One tryptophan of bacterial carotenoid 1,2-hydratase, the target here, lies among other aromatic residues and meets much of the CDR2 loop of a 120-residue nanobody.

Target sequence: MYPQLEPTQTWRGTQFTGTLAPNQTQTWFTHSWPSHWFVVWTAIPTAPVIDGPAQVELTVRLSRQADRANARLVKYHLSVRNLTGNNVTFQARYEVLGWNPSFL

Starting nanobody sequence: EVQLVESGGGLVQPGGSLTLSCAASGFTVSGYYMAWYRQAPGKKRELVAGIKFGIFKNYDDSVKGRFTISRDNAKNSVYLQMNSLRAEDTAVYYCARDALVSSSNEPDVWGQGTLVTVSS

Predicted starting complex, target first:
């Protein structure tokens, strides 16, 4: 069960954008996300627009924020790989689907 | 053009209260983890309180129950209500914004700081 979100919150959005050269993998970091929040990440190719094989691969890894130890915060490690032979531009989008107060 | 401007610091007696304000310009606070840090003489800057999306709040153990962080999206501002002040709360207080994406854990925008002195 997910708590009701306030209508004026920015619970979803584009966190950042990027461009990757052919076959490039790059990792981005985003900090200070509460550990008890359920956050979904996607990497959406925005250029080129093609009807073909998969363009990007997103890997989401997590770590605790030790340097902010009195907070229940996590760091997302977002690795995006361009699977094509062309430059690919993408958006890293998030949506907070809810949270459970009993989680860490 | 991105700026954070703190105000509300001053001299107060132990047990007193102050409200610090942080006015943001050039960006919308609602999308960021916003925080108050403080730095006492001879000490490193330390996190006091943080707020994300208006409902998540975290505090250093030394200020829990005495300080409250809040924000007002219409005024694009963040506040720190400080009650039951103690001499050890004496410090320069800084408003800060976490980066949306970074290779480090440090805030990417800082205010100029506002001095809070707690003494009799």
């Amino acid at each position: 069960m997910y708590p009701q979100l306030e209508p004026t919150q920015t619970w979803r959005g584009t966190q950042f954008t990027g461009t990757l050269a052919p076959n490039q993998t790059q990792t981005w970091f985003t900090h200070s996300w509460p550990s008890h929040w359920f956050v979904v990440w996607t990497a959406i190719p925005t250029a080129p627009v093609i009807d073909g094989p998969a363009q990007v691969e997103l890997t989401v890894r997590l770590s605790r924020q030790a340097d902010r130890a009195n907070a229940r915060l996590v760091k997302y490690h977002l690795s995006v790989r361009n699977l094509t032979g062309n430059n690919v531009t993408f958006q890293a989008r998030y949506e907070v689907l809810g949270w459970n107060p009993s989680f860490l | 053009e991105v700026q954070l401007v703190e105000s509300g610091g001053g001299l107060v007696q132990p047990g007193g209260s102050l409200t610090l304000s942080c006015a943001a310009s050039g960006f919308t606070v609602s999308g960021y983890y916003m925080a108050w840090y403080r730095q006492a003489p001879g000490k490193k800057r330390e996190l006091v309180a943080g707020i994300k999306f208006g409902i998540f709040k975290n505090y250093d153990d030394s200020v829990k129950g005495r300080f409250t962080i809040s924000r007002d999206n219409a005024k694009n501002s963040v506040y720190l209500q400080m009650n039951s002040l103690r001499a050890e709360d004496t410090a320069v207080y800084y408003c800060a914004r976490d980066a949306l994406v970074s290779s480090s854990n440090e805030p990417d925008v800082w205010g100029q700081g506002t001095l809070v002195t707690v003494s009799s």

That tryptophan is the target's Trp37, and nearby the nanobody's CDR3 runs along the target strand from Trp28 to Ser32. Every structure and binding effect described here is computed, not measured. Numbering is sequential along each chain and follows no antibody scheme. All substitutions are in the nanobody, and each design is built from and compared with the working design, the best so far.

Problem. Binder Lys52, in CDR2, rests against target Trp33 and Trp37. With K52V, would the complex be more or less stable?

Solution. Far less stable, by prediction. No reliable binding arrangement emerges. Valine is probably too short to lie along the tryptophan rings as lysine does.

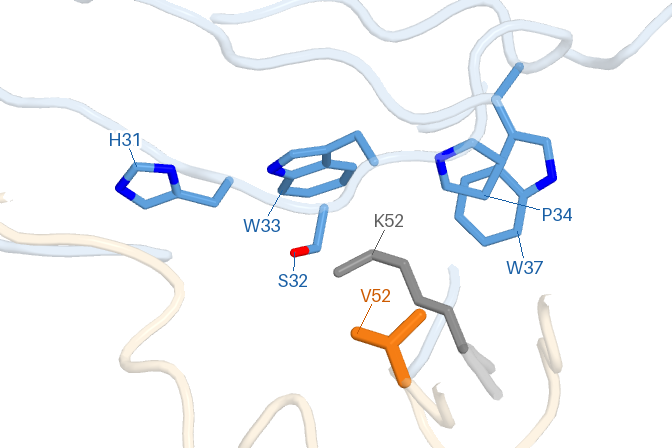
K52V near target Trp33 and Trp37, with the old side chain gray, the new one orange and target residues blue. Here and below, any dashes link polar atoms that lie close in one sampled model; the description keeps to bonds found in a majority of the models.

Problem. Binder Ser30, in CDR1, has no steady partner, while Phe56, in CDR2, meets target Pro34, His36, Trp37 and Leu73. Should S30G+F56L go into affinity maturation?

Solution. No; predicted binding falls sharply, and the nanobody cannot be placed with confidence. Losing the broad phenyl ring is a plausible cause, though the two substitutions are not separated.

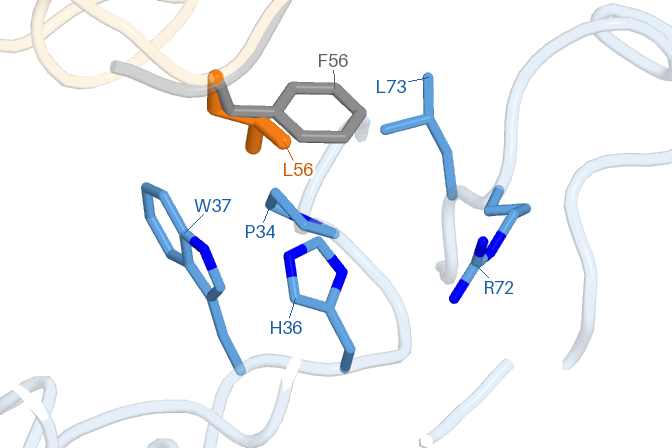
F56L overlaid on the working design, near target Pro34, His36, Trp37 and Leu73.

Problem. K52I puts isoleucine where the binder's lysine meets target Trp33 and Trp37. Keep, cut or indifferent?

Solution. Cut; modelled binding is much worse, with no dependable pose. Hydrophobicity alone seems insufficient here, which points to lysine's reach, flexibility or charge.

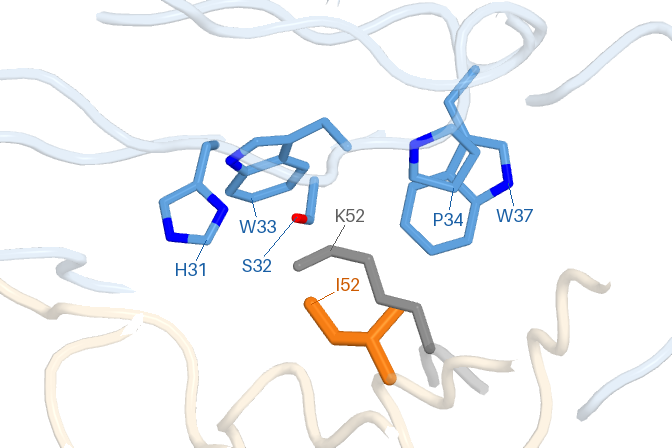
K52I beside target Trp33, Pro34 and Trp37.

Problem. Binder Lys52 touches target Trp33 and Trp37, and Ser102, in CDR3, hydrogen-bonds backbone to backbone with target Phe29. Is K52V+S102G a gain-of-binding variant?

Solution. No, it is predicted to lose heavily, and its placement is uncertain. K52V alone does the same, so this says little about glycine.

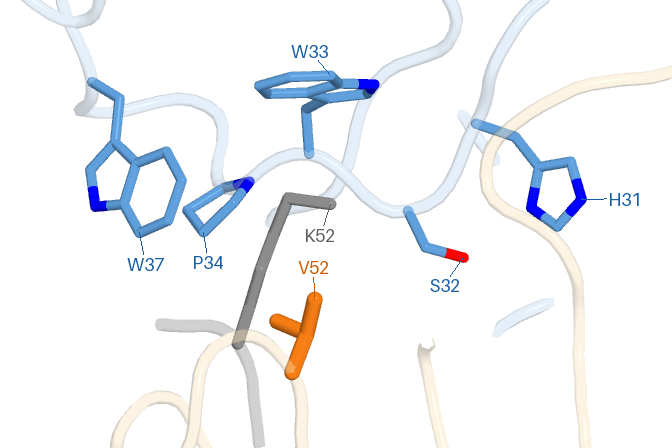
K52V with target residues His31 through Pro34 and Trp37.

Problem. Binder Gly31, in CDR1, makes no lasting contact with the target. Would G31R make the complex more or less stable?

Solution. More stable in the prediction, and G31R joins the working design. Arginine hydrogen-bonds to the backbone of target Thr14, and the backbone of binder Ser103 gains a bond to target Lys75. The long side chain apparently spans a gap that glycine leaves open.

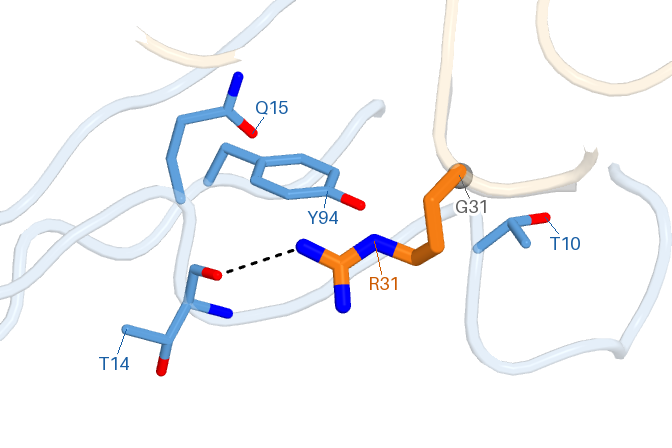
G31R near target Thr10, Thr14, Gln15 and Tyr94.

Problem. In the binder's CDR3, Asp98 hydrogen-bonds to target His31 and Ser32, and Val101 nestles against target Phe16 and Trp28. Does D98I+V101P belong in affinity maturation?

Solution. No; it is expected to undermine binding severely, and no clear pose results. Isoleucine cannot make aspartate's side-chain bonds and proline constrains the loop, so either could be responsible.

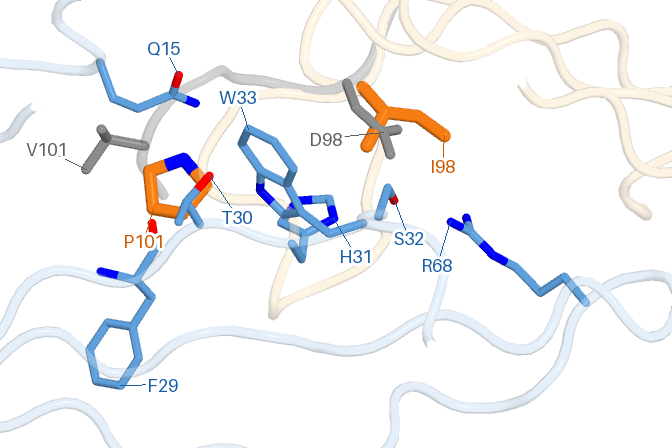
D98I+V101P overlaid on the working design, near target Gln15, Phe29, His31 and Ser32.

Problem. D98T offers a hydroxyl where the binder's carboxylate bonds to target His31 and Ser32. Is the call keep, cut or indifferent?

Solution. Cut; computed binding worsens greatly, leaving the arrangement unresolved. Being small and polar appears not to be enough without aspartate's charge or geometry.

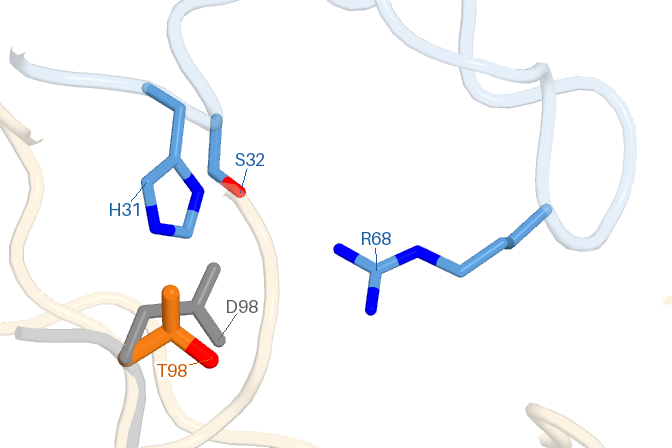
D98T overlaid on the working design, beside target His31, Ser32 and Arg68.

Problem. Binder Arg31 bonds to the backbone of target Thr14, and Phe53, in CDR2, sits among target Thr10, Trp11, Trp33, Trp37 and Tyr94. Does R31S+F53Y gain binding?

Solution. No, the predicted loss is large, with no trustworthy pose. Serine probably cannot reach target Thr14, and tyrosine's hydroxyl may fit poorly in the aromatic pocket. Their shares of the loss are unknown.

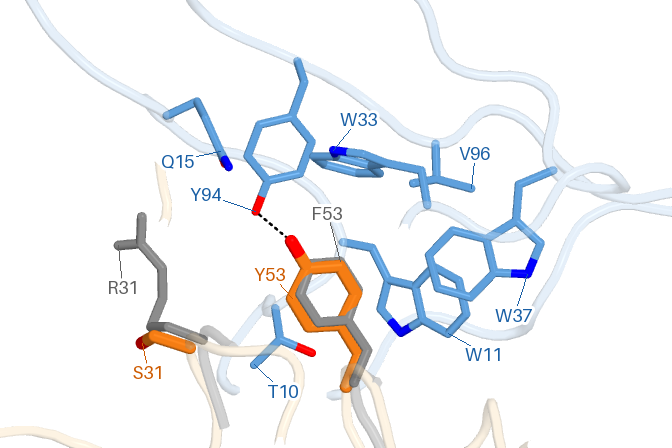
R31S+F53Y among target Thr10, Trp11, Trp33, Trp37 and Tyr94.

Problem. D98H replaces the binder aspartate that engages target His31 and Ser32. Would the complex become more or less stable?

Solution. Much less stable, as modelled, and the nanobody finds no definite position. Histidine can form hydrogen bonds, but its shape and lack of negative charge probably make it a poor stand-in.

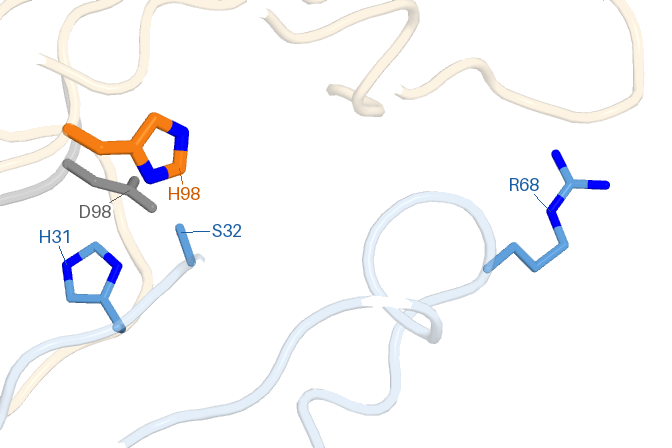
D98H beside target His31, Ser32 and Arg68.

Problem. Binder Ile55, in CDR2, leans on target Trp11 and Trp99, while binder Ser102 pairs with the backbone of target Phe29. Should I55M+S102M advance to affinity maturation?

Solution. No; predicted binding is far weaker. Binder Met55 has no steady contact, while Met102 keeps the backbone bond and lies against target Phe29. Binder Phe53 trades target Thr10 and Tyr94 for Gln9, and binder Leu47 leaves target Ala69. Either methionine might be shifting the fit.

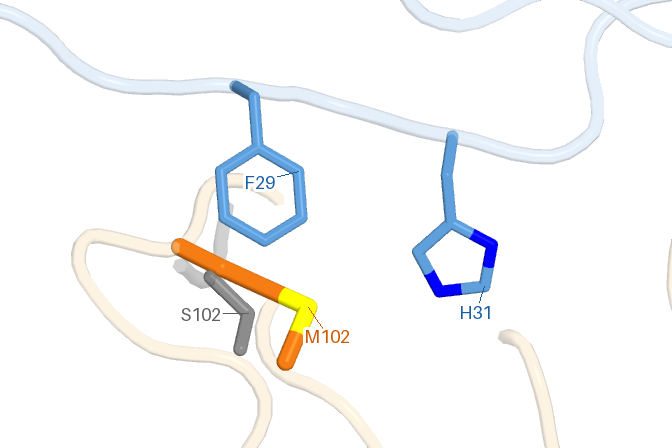
S102M near target Phe29 and His31.

Problem. D98F sets a phenyl ring where the binder's aspartate bonds to target His31 and Ser32. Keep, cut or indifferent?

Solution. Cut; binding is expected to worsen markedly, and no convincing arrangement appears. Phenylalanine fares like isoleucine, threonine and histidine, which suggests that the carboxylate itself matters.

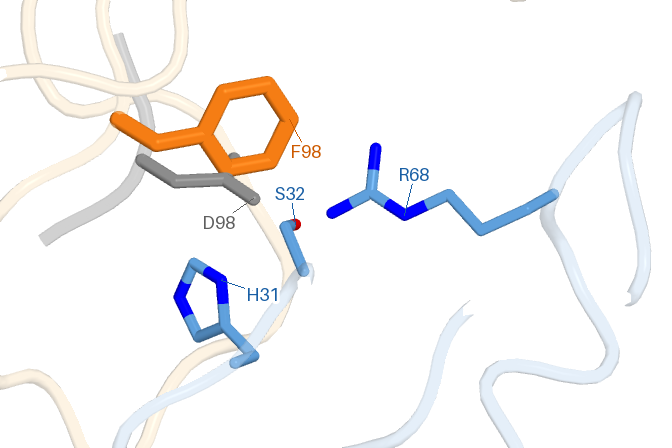
D98F beside target His31, Ser32 and Arg68.

Problem. S102I places a branched side chain where the binder's serine shares a backbone bond with target Phe29. Is it a gain-of-binding variant?

Solution. No, computed binding drops steeply. That bond survives, but binder Ser103 loses its bond to target Lys75. Extra bulk may distort this stretch of CDR3.

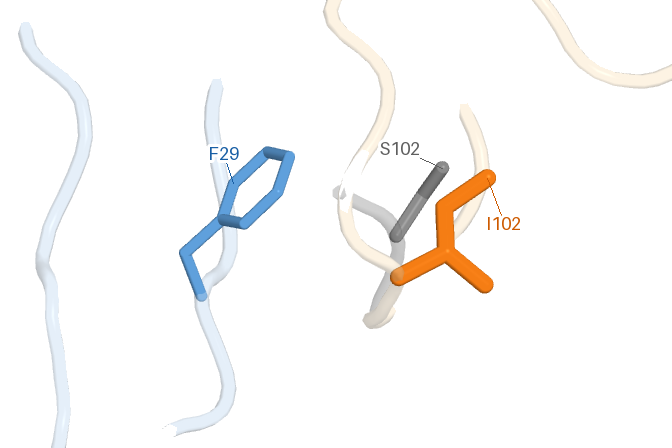
S102I beside target Phe29.

Problem. Binder Asn105, in CDR3, hydrogen-bonds to target Lys75. With N105G, would the complex be more or less stable?

Solution. Less stable in the model, though the loss is milder than the earlier ones. Glycine only grazes target His31. Binder Ser103 loses target Lys75, binder Asp60 loses target Ala69, and the bond to target His31 passes from binder Asp98 to Ser102. Binder Ile55 gains contact with target Trp37, apparently too little to offset the disturbed polar network.

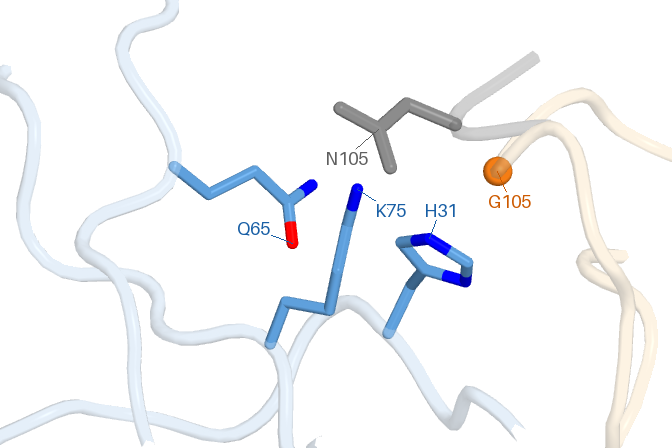
N105G near target His31, Gln65 and Lys75.

Problem. N105Y puts a phenol in place of the binder amide that bonds to target Lys75. Should it enter affinity maturation?

Solution. No; predicted binding suffers badly, and the pose is uncertain. With both a smaller and a larger residue losing ground, the site seems to suit a compact hydrogen-bond acceptor.

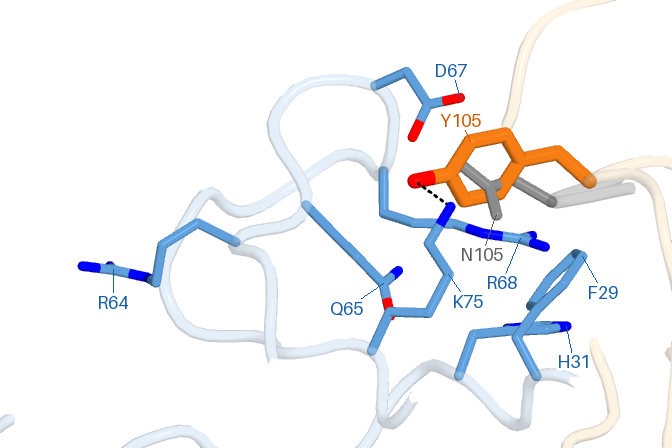
N105Y near target Phe29, His31, Asp67, Arg68 and Lys75.

Problem. Binder Val101 lies against target Phe16 and Trp28. For V101P alone, is the call keep, cut or indifferent?

Solution. Cut; modelled binding is far worse. Proline still touches both rings, and binder Arg31, Phe53 and Asn105 gain hydrogen bonds to target Gln15, Gln9 and Arg68, respectively. However, binder Leu100 loses its backbone bond to target Gln15, binder Lys52 leaves target Trp37, and binder Phe53 leaves target Trp11. Proline's rigid backbone may reshape CDR3 enough to unseat CDR2.

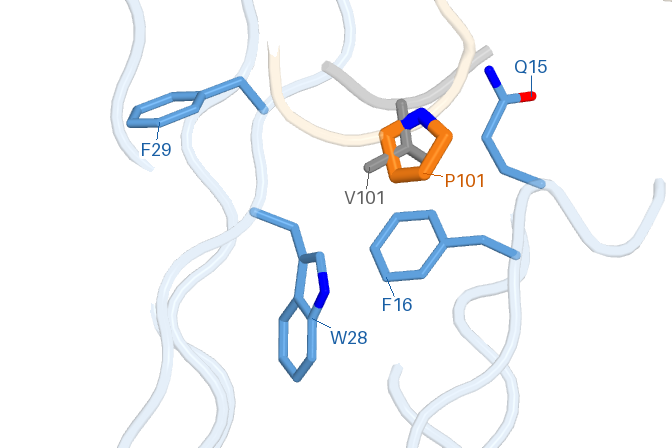
V101P near target Gln15, Phe16, Trp28 and Phe29.

Problem. Binder Tyr59, in CDR2, just brushes target Ala69. Does Y59Q count as a gain-of-binding variant?

Solution. No, predicted binding is about level, and the working design retains tyrosine. Glutamine has no regular partner, and binder Leu47 and Asp60 both lose contact with target Ala69. Those contacts seem to contribute little.

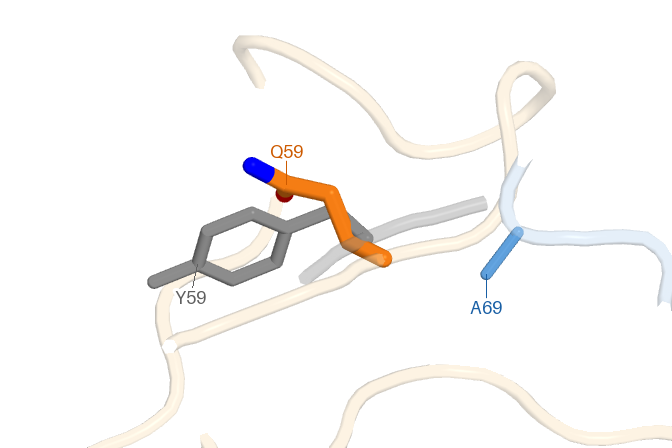
Y59Q beside target Ala69.

Problem. S102Y adds an aromatic ring where the binder's serine pairs with the backbone of target Phe29. Would the complex be more or less stable?

Solution. Far less stable, as computed, with no reliable placement. As with isoleucine, crowding beside the target strand is a likely reason.

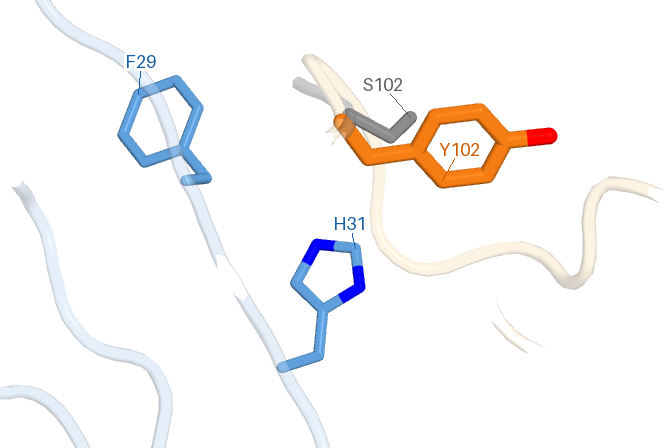
S102Y near target Phe29 and His31.

Problem. Binder Ser30 now lightly touches target Thr10, and binder Ser102 makes its backbone bond to target Phe29. Should S30D+S102G go into affinity maturation?

Solution. Yes; it boosts predicted binding greatly, and both substitutions enter the working design. Binder Asp30 still only skims target Thr10, and Gly102 keeps the backbone bond. The new contacts are in CDR2, where Lys52 bonds to the backbone of target Ser32 and meets target Pro34, and Asn58 bonds to the backbone of target Ala69. Removing a side chain at position 102 may let the nanobody settle closer, which fits the losses with larger residues there, but a contribution from aspartate cannot be excluded.

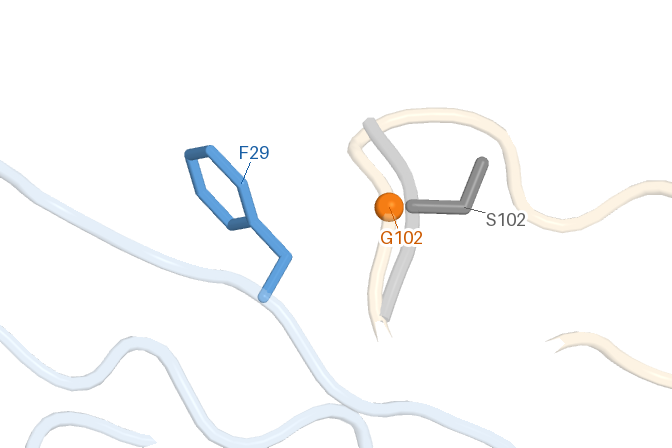
S102G beside target Phe29.

Problem. Binder Asp30 grazes target Thr10, and binder Ile55 rests on target Trp11 and Trp99. For D30Q+I55M, keep, cut or indifferent?

Solution. Indifferent; predicted binding is roughly flat, and the working design stays as it is. Glutamine makes the same light contact, and methionine reaches both tryptophans. Both positions appear to have some latitude. This hints that S102M drives the loss in I55M+S102M, although the backgrounds differ.

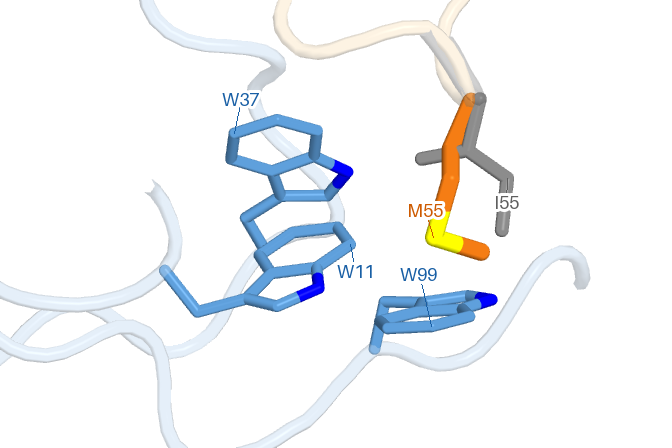
I55M near target Trp11, Trp37 and Trp99.

The best design of the series carries S30D+G31R+S102G. It is predicted to bind far better than the starting nanobody, and its interface is modelled with confidence.

Final nanobody sequence: EVQLVESGGGLVQPGGSLTLSCAASGFTVDRYYMAWYRQAPGKKRELVAGIKFGIFKNYDDSVKGRFTISRDNAKNSVYLQMNSLRAEDTAVYYCARDALVGSSNEPDVWGQGTLVTVSS

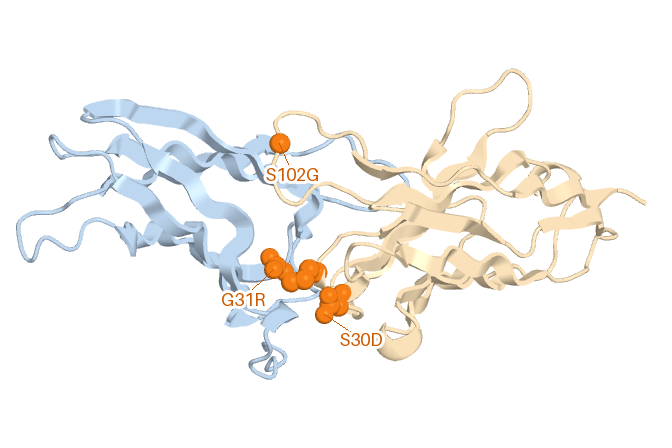
The whole final complex, with the target pale blue, the nanobody pale orange and the side chains that differ from the start as orange spheres.

The predictions favor a binder that covers the target's tryptophan cluster with CDR2. That means a long, flexible lysine at binder position 52, where valine and isoleucine lose heavily, and probably phenylalanines at 53 and 56, although each is changed only alongside another substitution. In CDR1, they favor an arginine at 31 that reaches the backbone of target Thr14.

In CDR3, they favor aspartate at 98 for target His31 and Ser32, valine at 101 for target Phe16 and Trp28, and asparagine at 105 for target Lys75. Position 102 meets target Phe29 through its backbone and appears best kept very small, with glycine in the best design. Binder positions 30, 55 and 59 look more tolerant. The changes to avoid are removing the carboxylate at 98, placing proline at 101, adding bulk at 102 and trading the amide at 105 for glycine or a large ring.